# A nanobody against a putative cell wall-associated hydrolase

The target is a putative cell wall-associated hydrolase from Bacilli, possibly a single domain of it: MKRLLSILMLVAFFSSVFPMHEAAAATTKQGKIVSEVKKTIGVKYKMGGTTTKGFDCSGLTQYVYKKSVKTKLPRTSQQQGKVKAKKVNLKQVQPGDLLFYGSEKAAYHVGVYIGQGKMVHAPKPGDRVKVTQTKYYKPSFAKRVVK

The starting nanobody, numbered sequentially rather than by an antibody scheme: EVQLVESGGGLVQPGGSLRLSCAASGRTFSDYTMAWFRQAPGQEREFVAGIEPSGGYTLYADSVRGRFTNSRDNSKNTLYLQMNSLRAEDTAVYYCAAARYGAFPFMKGTKDFEYWGQGTLVTVSS

All structures and binding effects here are computed predictions, not measurements.

## Around target Tyr108 and Gln78

In a word, the prediction for p.Thr33Met against the starting design is better. The binder's Thr33, in CDR1, has no steady contact, whereas the longer, flexible methionine lies against target Tyr108, a plausible source of the gain. Elsewhere, binder Arg100 gains a hydrogen bond to target Gln78, binder Tyr101 shifts from target Met47 to Tyr108, and binder Phe106 leaves target His121 and Pro123. The swap is carried forward.

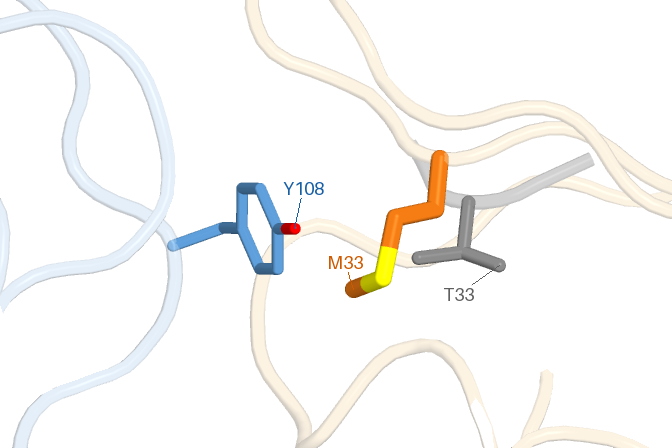
The p.Thr33Met swap beside target Tyr108, with the old side chain gray, the new one orange and target residues blue. In every panel, a dashed line is a polar contact in that particular model; only those that persist from model to model count as bonds in the text.

In CDR3, p.Arg100Pro is predicted to make the nanobody bind far worse than the best design so far. Arginine hydrogen-bonds to target Gln78; with proline, the complex cannot be modelled with confidence. Proline cannot donate that bond and also restricts the backbone, and either could matter.

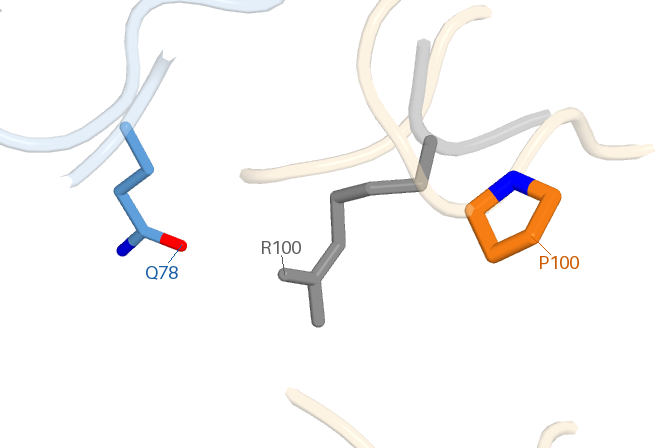
The p.Arg100Pro variant laid onto the earlier pose, near target Gln78.

The design pairing p.Asp31Ile with p.Phe104Trp is probably far looser than the best so far. Binder Asp31, in CDR1, only grazes target Gln78 and Ala106, while Phe104, in CDR3, rests on target Tyr108 and hydrogen-bonds through its backbone to target Tyr137. The variant has no reliable pose, and the loss of a charge cannot be separated from the enlargement of a ring.

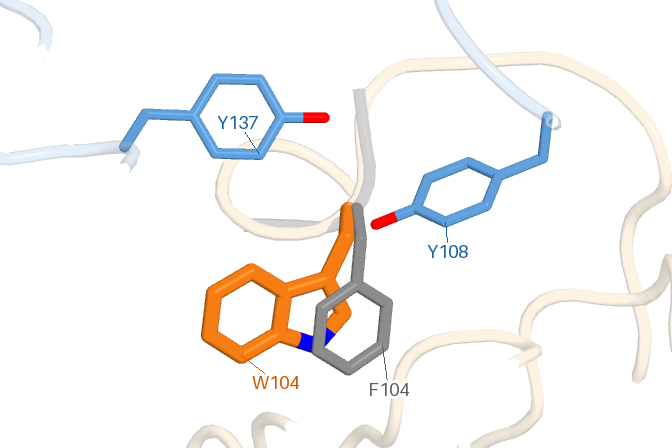
The p.Phe104Trp swap with target Tyr108 and Tyr137.

Compared with the best design so far, p.Pro53Leu is judged far worse in predicted binding. The binder's Pro53, in CDR2, sits against target Tyr108, and leucine yields no dependable model. Proline's compact ring may both fit the aromatic surface and hold the loop in shape.

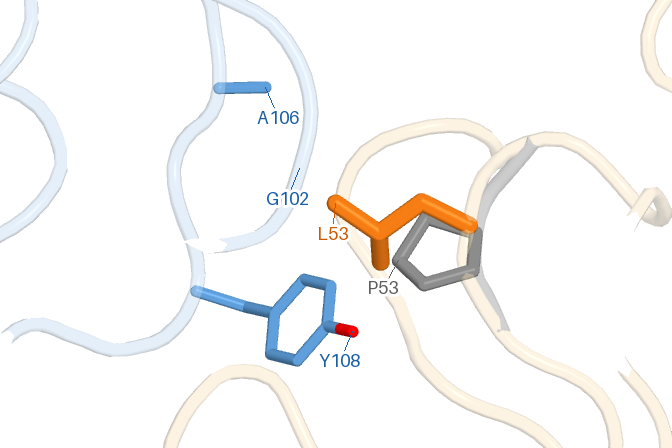
The p.Pro53Leu variant laid onto the earlier pose, near target Gly102, Ala106 and Tyr108.

Summed up, the forecast for p.Gly102Asp with p.Phe106Ile is far worse. In CDR3, Gly102 makes a backbone-to-backbone hydrogen bond with target Tyr108, and Phe106 leans on target Lys124. The variant's placement is uncertain. Crowding at 102 or the loss of the flat ring at 106 could be responsible.

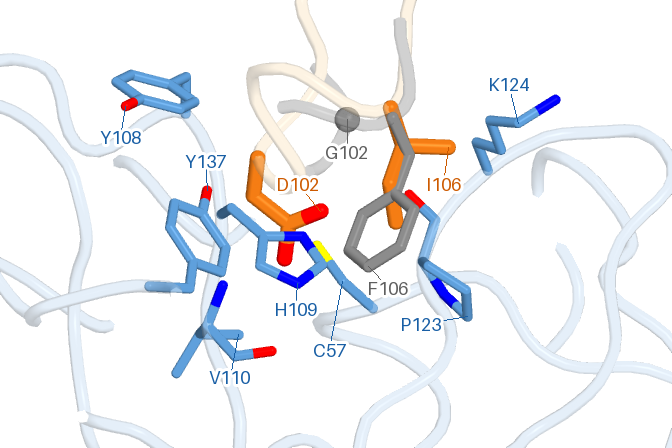
The p.Gly102Asp and p.Phe106Ile variant laid onto the earlier pose, with target residues including Tyr108, His109, Pro123 and Lys124.

The swap p.Phe104Tyr makes the nanobody bind far worse in the prediction. Phenylalanine's contacts with target Tyr108 and Tyr137 give way to an unresolved pose, although only a hydroxyl is added. Together with the earlier tryptophan design, this suggests little tolerance here for extra bulk or polarity.

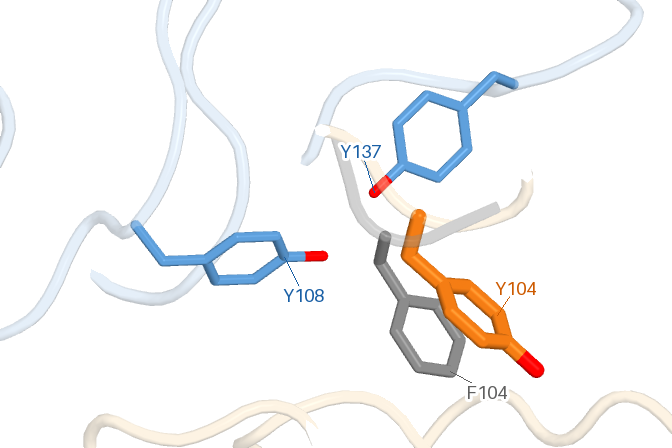
The p.Phe104Tyr swap with target Tyr108 and Tyr137.

## CDR3 residues 100 to 103 and CDR2 residue 53

With p.Arg100Phe, binding is expected to be looser than in the best design so far. The complex still forms in the model, with the ring lying against target Gln78 where arginine made a hydrogen bond. A polar partner appears to suit that amide better than a nonpolar one.

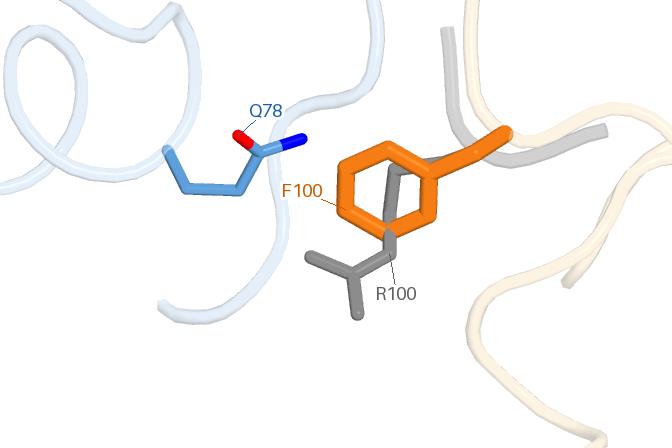
The p.Arg100Phe swap beside target Gln78.

The variant carrying p.Arg100Leu and p.Gly102Asp is judged far worse in computed binding. It alters the binder residues that hydrogen-bond to target Gln78 and to the backbone of target Tyr108, and no trustworthy pose emerges. Both designs with Asp102 fare badly, but neither tests it alone.

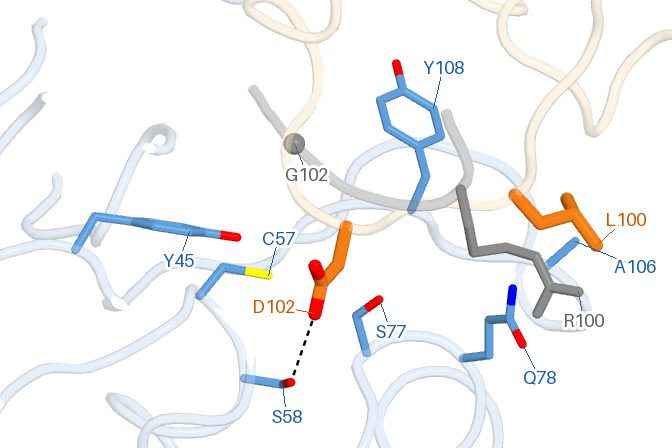
The p.Arg100Leu and p.Gly102Asp swaps, with target residues including Tyr45, Gln78 and Tyr108.

For p.Gly102Trp, the short verdict is far worse predicted binding. Glycine lets the binder's backbone approach that of target Tyr108, whereas tryptophan leaves the complex without a credible arrangement. As with aspartate, a side chain may not fit, or the loop may need backbone angles that favor glycine.

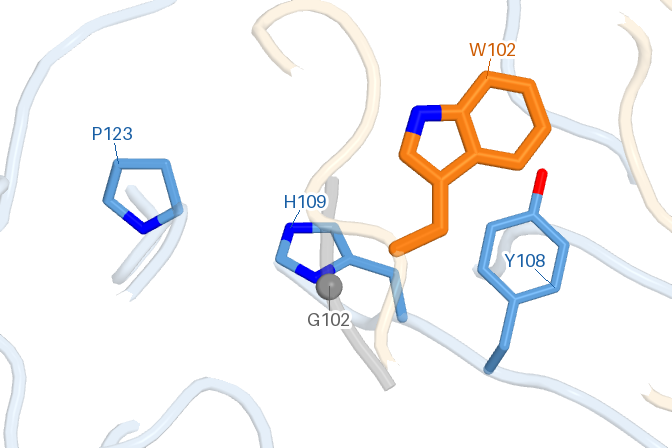
The p.Gly102Trp swap with target Tyr108, His109 and Pro123.

Back in CDR2, p.Pro53Ile is expected to make the nanobody bind far worse. Proline's contact with target Tyr108 is again replaced by an uncertain pose. Since neither leucine nor isoleucine can stand in, proline's shape and rigidity seem to count for more than hydrophobicity.

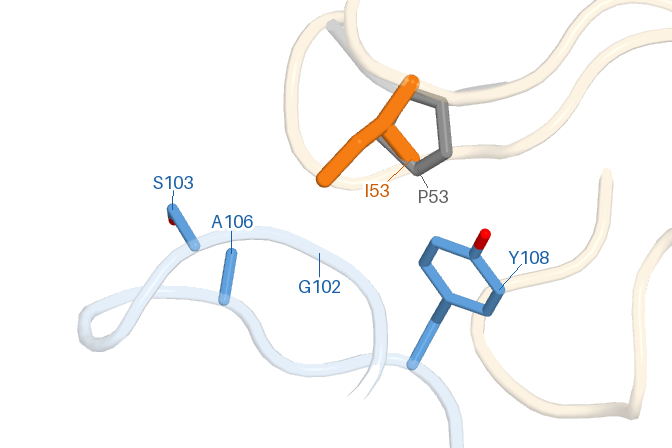
The p.Pro53Ile swap with target Gly102, Ser103, Ala106 and Tyr108.

A design with p.Ala103Pro is probably far looser than the best so far. The binder's Ala103 touches target His109, Pro123 and Tyr137 and shares a backbone hydrogen bond with Pro123. The proline variant cannot be placed reliably. Proline lacks an amide hydrogen and constrains the chain, so it may disrupt that backbone pairing.

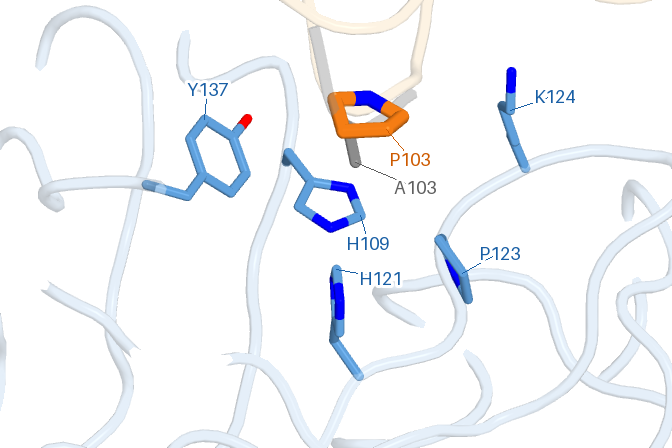
The p.Ala103Pro swap with target His109, His121, Pro123, Lys124 and Tyr137.

Set against the best design so far, p.Tyr101Met comes out far worse in predicted binding. The binder's Tyr101 lies against target Tyr108, and methionine gives no convincing complex. A broad, rigid ring may provide support that a flexible chain cannot.

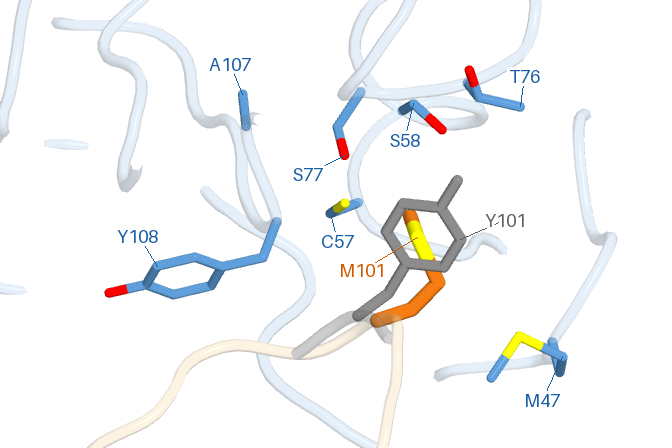
The p.Tyr101Met variant laid onto the earlier pose, with target residues including Met47 and Tyr108.

## Around target Tyr137

The one-word prediction for p.Tyr57Arg is better. The binder's Tyr57, in CDR2, makes no lasting contact, but arginine lies along target Tyr137 and hydrogen-bonds to the backbone of target Lys138. Its reach and guanidinium group plausibly suit a loop offering both an aromatic ring and backbone oxygens. Binder Phe106 also regains target Pro123. This swap joins Met33 in the best design so far.

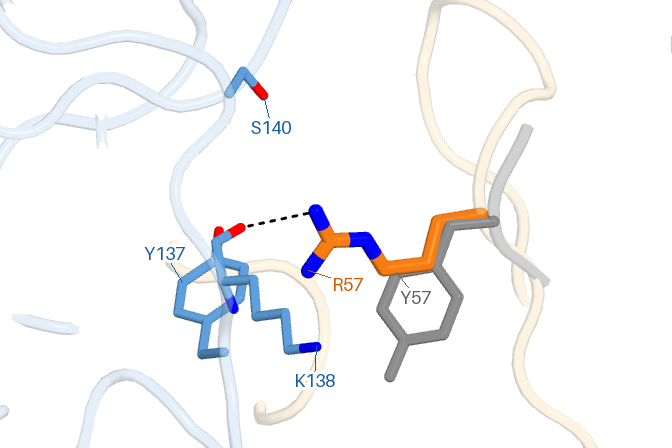
The p.Tyr57Arg swap with target Tyr137, Lys138 and Ser140.

Adding p.Ala103Phe makes the nanobody bind better in the model. Phenylalanine keeps alanine's contacts with target His109, Pro123 and Tyr137, including the backbone bond to Pro123, and also reaches target Tyr101, Met119, His121 and Thr132. It appears to fill a ring-lined pocket that alanine leaves partly empty, while retaining the ordinary backbone that proline lacks.

Binder Glu52 and Arg57 both gain hydrogen bonds to target Tyr137, and Arg57 gains another to target Ser140. Binder Tyr101 loses its contact with target Tyr108, and Phe104 its backbone bond to target Tyr137. The swap is kept.

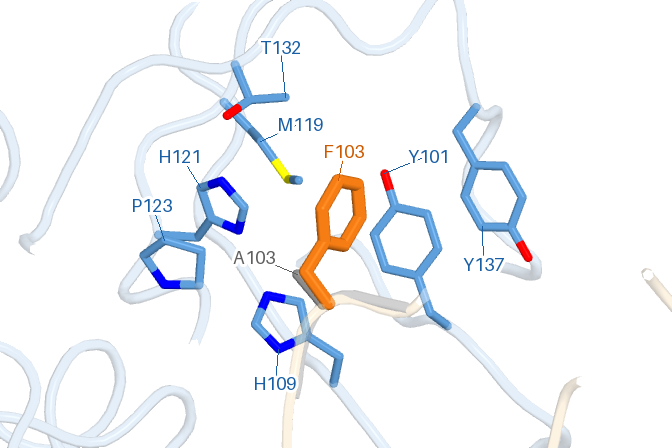
The p.Ala103Phe swap with target Tyr101, His109, Met119, His121, Pro123, Thr132 and Tyr137.

## Elsewhere in CDR2 and CDR3

The design combining p.Gly56Arg and p.Glu114Pro is probably tighter than the best so far. Neither binder position, 56 in CDR2 or 114 in CDR3, holds a steady target contact before or after, and binder Phe103 loses its contact with target Thr132. The contacts do not explain the gain, and neither swap can be credited alone. Both are carried forward.

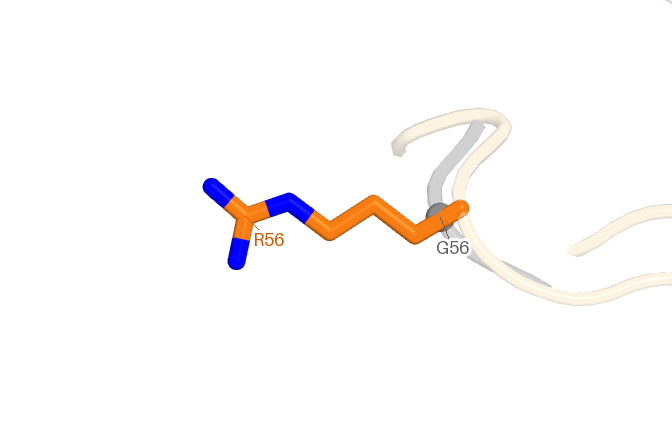
The p.Gly56Arg swap, with no target residue close enough to be drawn.

Against that design, p.Gly102Lys is judged far worse in predicted binding. The binder's Gly102 now only brushes target Tyr108, His109, Pro123 and Lys124, yet lysine leaves no well-defined pose. Acidic, aromatic and basic replacements all appear in much poorer designs, which points to space or backbone geometry more than charge.

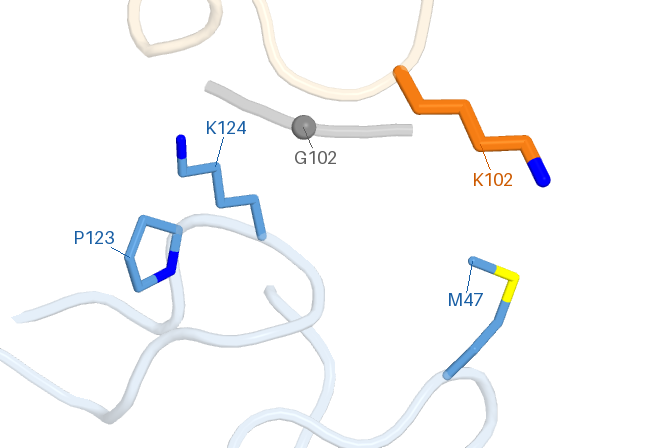
The p.Gly102Lys swap with target Met47, Pro123 and Lys124.

## The interface as a whole

The best design overall carries p.Thr33Met, p.Gly56Arg, p.Tyr57Arg, p.Ala103Phe and p.Glu114Pro. Its interface is modelled with confidence, and it is predicted to bind far better than the starting nanobody.

Its sequence is: EVQLVESGGGLVQPGGSLRLSCAASGRTFSDYMMAWFRQAPGQEREFVAGIEPSGRRTLYADSVRGRFTNSRDNSKNTLYLQMNSLRAEDTAVYYCAAARYGFFPFMKGTKDFPYWGQGTLVTVSS

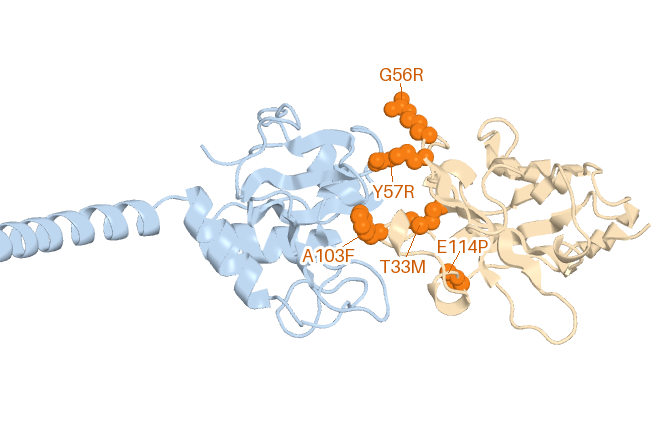
The whole final complex, with the target pale blue, the binder pale orange and the side chains that differ from the start as orange spheres.

The predictions favor a binder that surrounds two target tyrosines and fills the pocket beside target Pro123. Target Tyr108 takes nonpolar contacts from binder Met33, Pro53 and Phe104. Target Tyr137 meets binder Phe104, Pro105 and Arg57, whose long side chain also hydrogen-bonds to it, to Ser140 and to the Lys138 backbone. Binder Glu52 hydrogen-bonds to both tyrosines. The pocket favors phenylalanine at binder position 103, with its backbone paired to target Pro123.

Binder Tyr101 supplies a ring against target Met47. Target Lys124 is held by binder Phe106 and Met107 and by a salt bridge from Asp112, although none of these three is varied alone. Arginine is favored at binder position 100, even though its bond to target Gln78 is not among the final contacts.

The predictions argue against giving binder Gly102 a side chain, exchanging Pro53 for a branched aliphatic residue, enlarging Phe104, replacing Tyr101 with methionine, making position 100 nonpolar, or placing proline at 103.